# Varying a minibinder against the ATP synthase epsilon chain

The target is the ATP synthase epsilon chain from Alphaproteobacteria.

Target sequence: MTKIRLEIISPEKTLANLEVTMAVLPGEGGEFGVLFGHENYITTITPGVINVYQDEAITEKYIVSAGTVKVTSELCTVIIDEAVSADKINFEQFESRLAETIREMEKESSEIVKDELKDEIKYLEEALKFRV

Starting binder: MSLVEEVYKEMKKYDDIELIKEAAIKLIAKKGKDDPGIIFQIYREGDELYFILYVDSIYIFIVRDGKVEKLEIKER

Predicted starting complex, target first:
Amino acid sequence: MTKIRLEIISPEKTLANLEVTMAVLPGEGGEFGVLFGHENYITTITPGVINVYQDEAITEKYIVSAGTVKVTSELCTVIIDEAVSADKINFEQFESRLAETIREMEKESSEIVKDELKDEIKYLEEALKFRV
Amino acid sequence: MSLVEEVYKEMKKYDDIELIKEAAIKLIAKKGKDDPGIIFQIYREGDELYFILYVDSIYIFIVRDGKVEKLEIKER
């Protein structure tokens, strides 16, 4: 077996489930890549892009919120609040959400809630980089 | 030729830090499937990039000033 299964899961649904040669994920320490056969580990990711490789080609890109990744020898499970495929971004909706989220953050007094809004802002900004 | 030496050879073809990074990632995606259990990590410090490749040992590729240096740290 030469592929690992990538699952991207939110509380509401499975956002992606596919077998891949390699996935490159946005870890807190920097990008990291996972292939089939590694020992189990758990780490965190920041808002950013997951690049899916089939052989040497990137075949899918997912923009993801912050979350947790669990890796086993055959499975990489990404647990996050939200993701979107790079080719399915509604840019007008995401721009509207970004503006609203910035306004909410500016009014917010809780540092915990502000940090959550900053993560959402980063997620939206990463997605909006794909605008042509 | 080992995966590590192939990655090193591929990285040395370029002098741009982002091209060096992408060349390493693509080669690992293409050929790393023959070596189960591979993980890599990438981090930056200043103008340098550190590409850490875990195979049977830890290999660190240091990218600075458009050049690549390879170090090996033996694991037990």

Every complex described here is a computed model, and every binding outcome is a prediction drawn from those models rather than a measurement.

## E48I

Should E48I be considered a gain-of-binding variant?

Result: No, predicted binding is about the same. Binder position 48, on strand 2, makes no steady contact with the target as either glutamate or isoleucine. The starting design remains the template, the best design so far on which each variant is built.

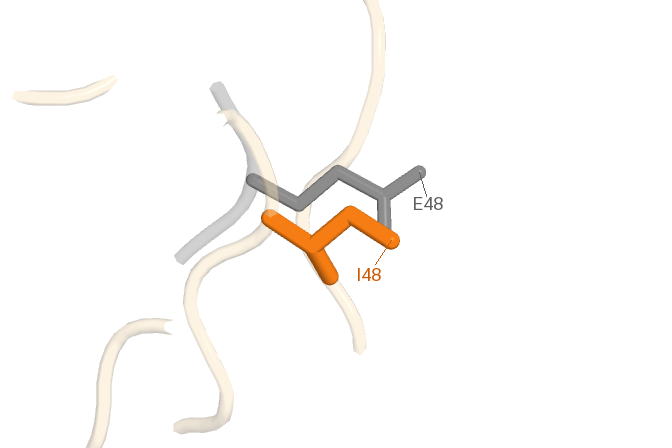
E48I, with no target residue close enough to draw; close-ups show the old side chain in gray, the new one in orange and target residues in blue. In every panel, a dashed line is a polar contact in that particular model; the text goes by what most predictions agree on, which may be fewer bonds.

## A29K/Q41D

Does A29K/Q41D reduce predicted binding to the target?

Result: Yes, severely, and the model no longer places the binder with confidence. In the template, A29 on helix 2 nestles against target M22 and Y53, while Q41 on strand 1 grazes target E31 and F32. A long, charged lysine may not fit the alanine's space, and aspartate could repel target E31. Either might be responsible, and both are discarded.

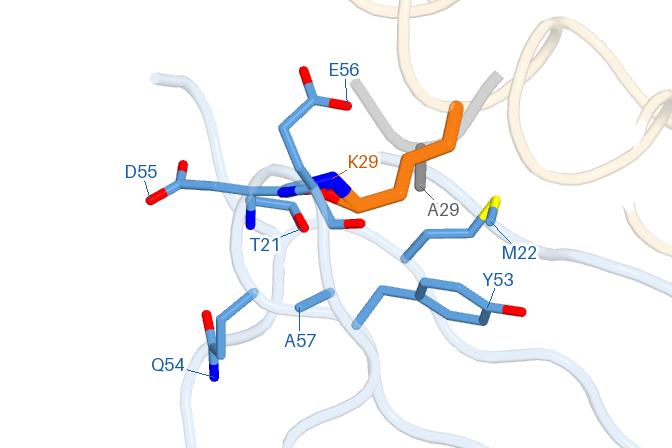
A29K with target T21, M22 and the stretch from Y53 to A57.

## I39M

Is predicted binding impaired by I39M?

Result: Not at all; it's enhanced. The binder's I39, on strand 1, rests against target H38 and Y41. Methionine keeps those contacts and also reaches target F32. Its longer, flexible, unbranched side chain plausibly settles better among these rings. I39M joins the template.

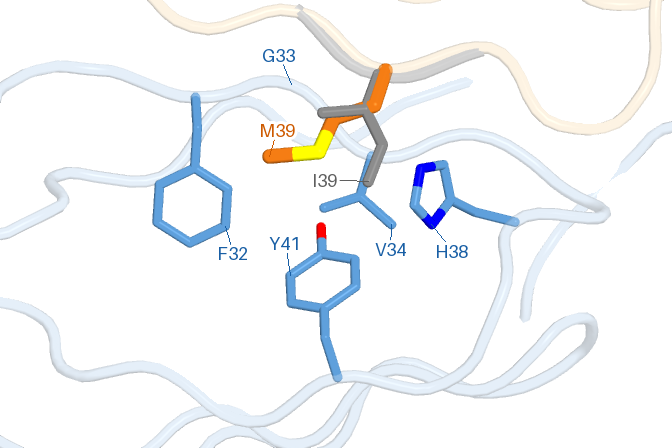
I39M with target F32, G33, V34, H38 and Y41.

## I28V

Does I28V count as a predicted gain in binding?

Result: No, it is neutral. On helix 2, isoleucine leans on target L35, and valine touches both L35 and M22. Either branched hydrophobic residue seems to suit this greasy patch. The template keeps I28.

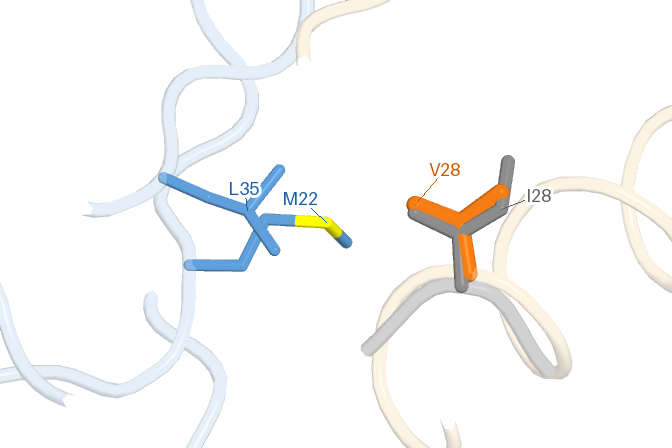
I28V with target M22 and L35.

## K26R/Q41E

Does K26R/Q41E weaken binding in the model?

Result: No, binding is predicted to hold. Arginine at 26, on helix 2, lies against target E56, which lysine only brushes. Glutamate at 41 stays as loosely associated with target E31 and F32 as glutamine was. Neither is adopted, but an acid is tolerated at 41 here, which hints that A29K was the more damaging half of A29K/Q41D.

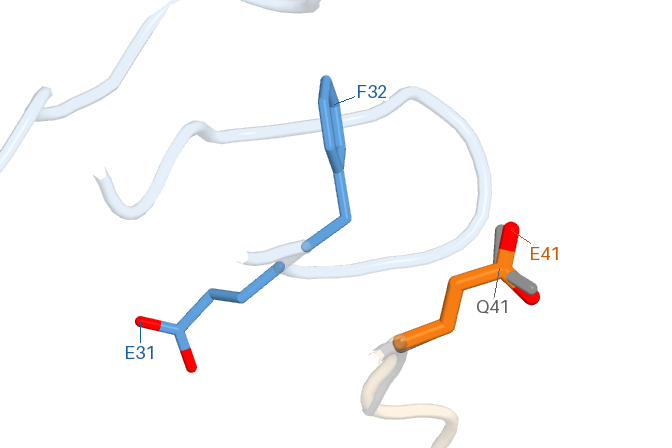
Q41E with target E31 and F32.

## I25M/G37N

Is modelled binding impaired by I25M/G37N?

Result: Yes, it's impaired. Methionine at 25, on helix 2, trades isoleucine's contact with target Y53 for one with target V24. In the binder's loop, G37 forms a backbone-to-backbone hydrogen bond with target F36; asparagine loses it and only skims target G37, H38 and E39. Binder K33 also leaves target T21. This variant alone cannot apportion the blame, and the template stands.

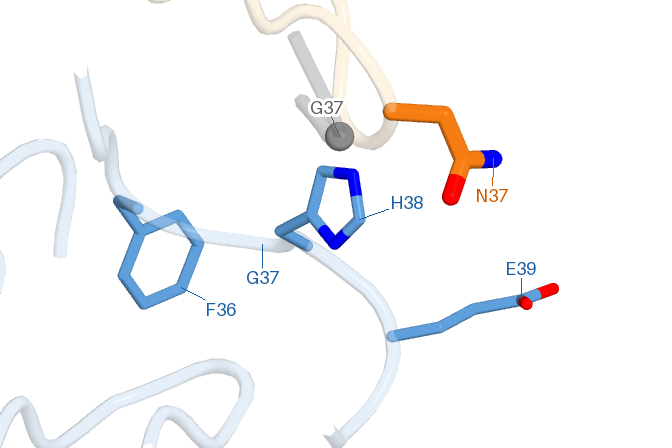
G37N with target F36, G37, H38 and E39.

## G37L

Should G37L be considered a gain-of-binding variant?

Result: No, the predicted loss is large. The backbone hydrogen bond to target F36 disappears, and leucine makes only glancing contact with target L35. Nearby, binder I38 loses target L35 and binder F40 loses target V24. Glycine can adopt backbone angles and close approaches that other residues resist, and this loop probably depends on that. G37 stays.

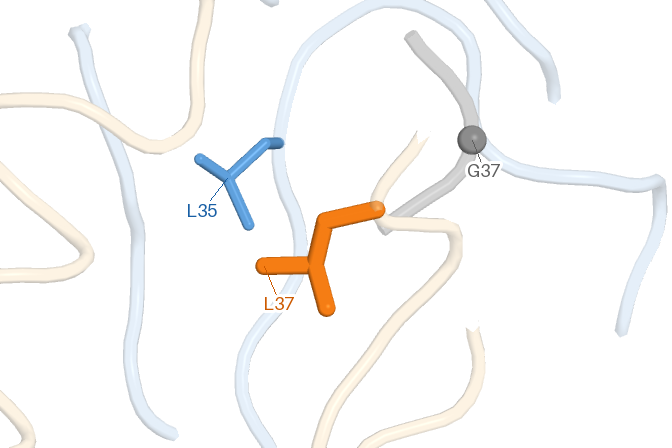
G37L with target L35, the old binder laid onto the new pose.

## I25M

Does I25M alone reduce predicted binding?

Result: No, it holds. Methionine again moves from target Y53 to V24, while binder F40 gives up its own contact with V24. Since this rearrangement has little net effect, G37N is the likely cause of the earlier pair's decline. The template keeps I25.

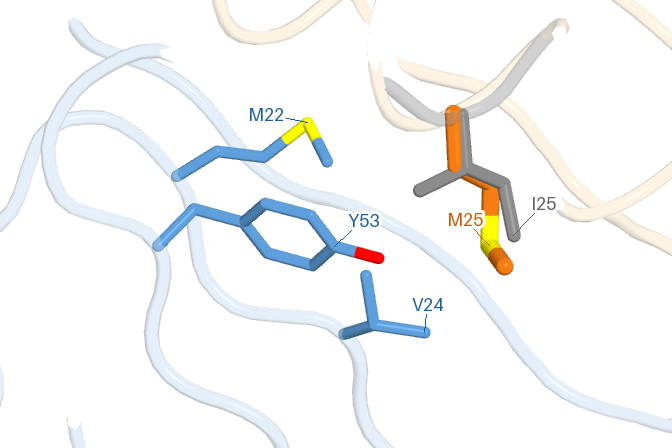
I25M with target M22, V24 and Y53.

## I38T/Y43Q

Is predicted binding impaired by I38T/Y43Q?

Result: On the contrary, it's enhanced. Threonine, branched like isoleucine but smaller and more polar, preserves the loop's contact with target L35. On strand 1, tyrosine lies against target G29, whereas glutamine hardly reaches it. Binder F40 gains target F32, and binder K33 loses target T21. Smaller neighbors may let F40 seat better, but neither mutation can be credited separately. Both enter the template.

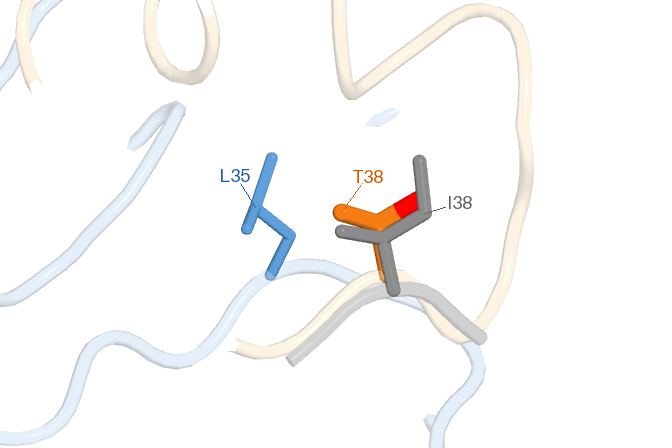
I38T with target L35.

## I28V/V63I/K70L

Does I28V/V63I/K70L qualify as a gain-of-binding variant?

Result: Yes, it is predicted to gain binding. The contacts don't explain why. Position 28 now only brushes target M22 and L35 with either side chain, and positions 63 and 70, on strands 3 and 4, have no steady target contact before or after. Binder M39 even loses target F32. An effect on the binder's own fold is possible. All three mutations are carried forward.

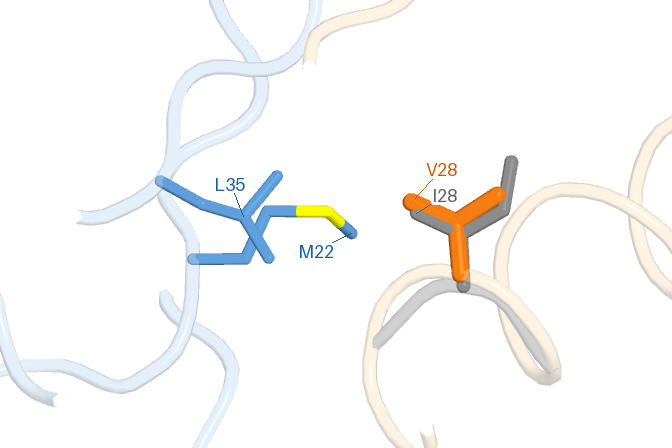
I28V with target M22 and L35.

## V28I

Does reverting with V28I reduce predicted binding?

Result: No, it holds. Isoleucine touches target M22 and L35 as lightly as valine does, and binder M39 regains target F32 without evident benefit. The previous gain therefore probably comes from V63I, K70L or both. The template keeps V28.

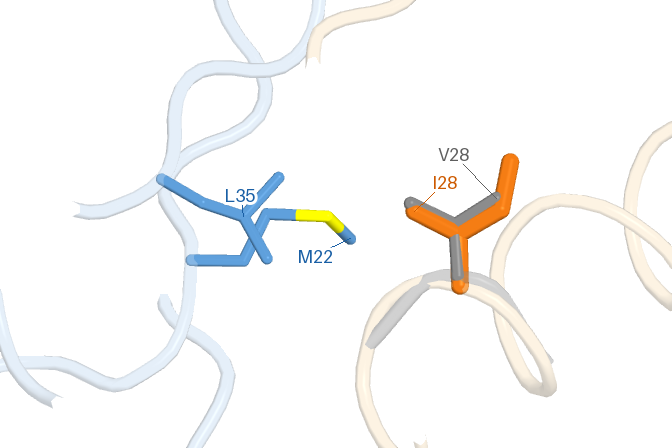
V28I with target M22 and L35.

## E22K/M39V/R76E

Is binding in the model impaired by E22K/M39V/R76E?

Result: Yes, the predicted impairment is severe. Position 22 on helix 2 loses a faint contact with target Y53, and the terminal residue 76 loses one with target H38. Valine at 39 still meets target H38, as methionine does. These small changes hardly account for the drop. A short, branched residue at 39 may undo the benefit of I39M, but the two charge reversals could also matter. None is kept.

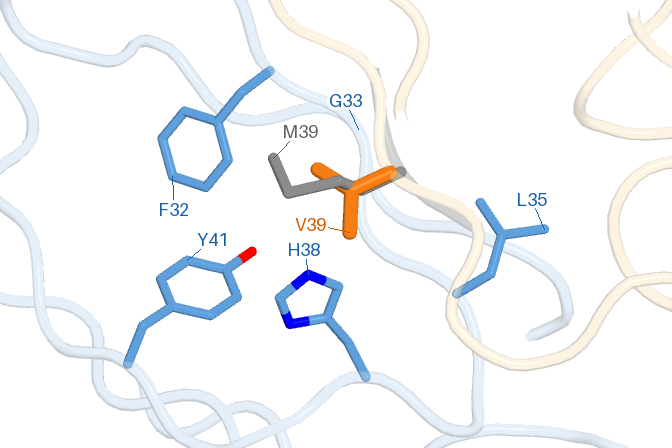
M39V with target F32, G33, L35, H38 and Y41.

## V28F

Should V28F be considered a gain-of-binding variant?

Result: No, predicted binding falls sharply. Phenylalanine presses against target M22 and L35, which valine only grazes, so more contact is no guarantee of a better design. With valine and isoleucine interchangeable here, the rigid ring is probably too bulky for the space between helix 2 and the target. V28 stays.

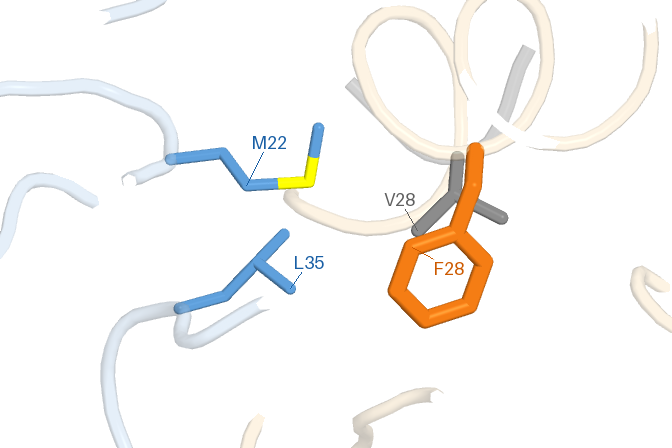
V28F with target M22 and L35.

## I25E/K26E/Q43E

Does I25E/K26E/Q43E reduce predicted binding to the target?

Result: Yes, it reduces it. Glutamate at 25 replaces hydrophobic contact with target Y53 by a hydrogen bond, but sits near the like-charged target E31. At 26, lysine's contact with target E56 fades to light touches on Y53 and E56. Position 43 still skims target G29 but no longer E28. Although binder V28 settles closer to target M22 and L35, adding acids to face an acidic surface probably costs more. The template is unchanged.

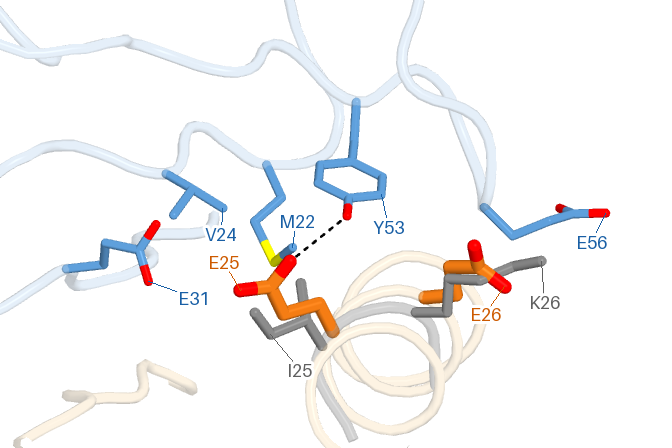
I25E and K26E with target M22, V24, E31, Y53 and E56.

## R76L

Is predicted binding impaired by R76L?

Result: No, it's preserved. Leucine gives up arginine's slight contact with target H38 and forms no steady replacement. Losing that contact is thus unlikely to explain E22K/M39V/R76E, though an acid at 76 has not been tried alone. The template keeps R76.

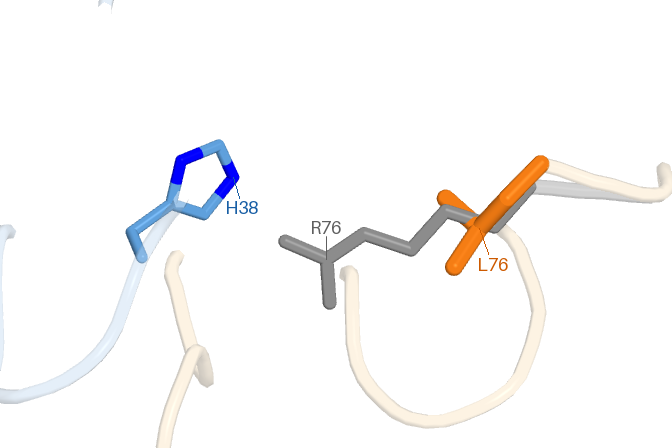
R76L with target H38.

## I25F/K33H

Does I25F/K33H amount to a predicted gain in binding?

Result: No, it is neutral. Phenylalanine at 25 shifts from target Y53 to V24, as methionine did. Histidine at 33, on helix 2, exchanges the salt bridge with target D55 for contact with target M1. Binder V28 draws closer to target M22 and L35, and binder I42 to target G30. Either the salt bridge contributes little or these contacts make up for it. Neither mutation is adopted.

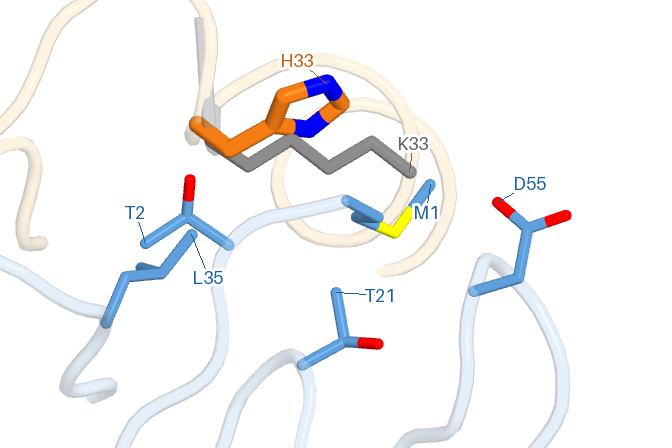
K33H with target M1, T2, T21, L35 and D55.

## G37S

Does G37S reduce binding in the model?

Result: Yes, the predicted reduction is large. Serine hydrogen-bonds to the backbone of target G37, but the backbone bond to target F36 is gone. Asparagine and leucine lose that same bond, which suggests that even a small side chain disturbs this loop's fit. The binder keeps its glycine.

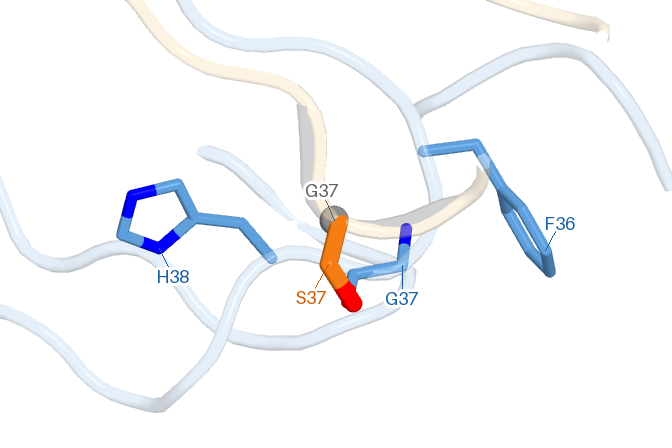
G37S with target F36, G37 and H38.

## The final design

The best design overall carries I28V/I38T/I39M/Y43Q/V63I/K70L. It is predicted to bind far better than the start, with a confidently modelled interface.

Final binder: MSLVEEVYKEMKKYDDIELIKEAAIKLVAKKGKDDPGTMFQIQREGDELYFILYVDSIYIFIIRDGKVELLEIKER

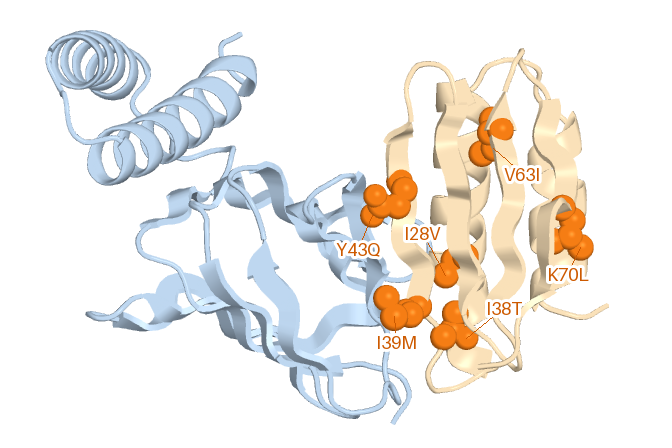
The final complex, with the target pale blue, the binder pale orange and the side chains that differ from the start as orange spheres.

## What this target wants

The predictions favor a binder that pairs its backbone with the target's: binder G37, F40, I42 and R44 hydrogen-bond to target F36, G33, E31 and G29, respectively. Glycine at 37 is the clearest requirement, since every variant replacing it fares worse.

Along that edge, the models favor methionine over isoleucine at 39, beside target H38, and threonine at 38, against target L35, together with glutamine at 43. Binder F40, never varied, lays its ring among target M22, V24, F32 and G33. Away from the interface, isoleucine at 63 and leucine at 70 are favored as a pair.

On helix 2, the predictions favor modest hydrophobic residues: valine or isoleucine at 28, and probably a small residue like alanine at 29, against target M22 and Y53. Position 25 accommodates several hydrophobic shapes. Basic residues meet the target's acids, with binder K21 and R44 forming salt bridges to target E31, binder K26 and K30 lying against target E56, and binder K33 pairing with target D55, though that last bridge appears replaceable.

The predictions argue against any side chain at 37 and an aromatic ring at 28. Less certainly, since these changes came only in combinations, they disfavor lysine at 29, valine at 39 and added acids at 25 and 26.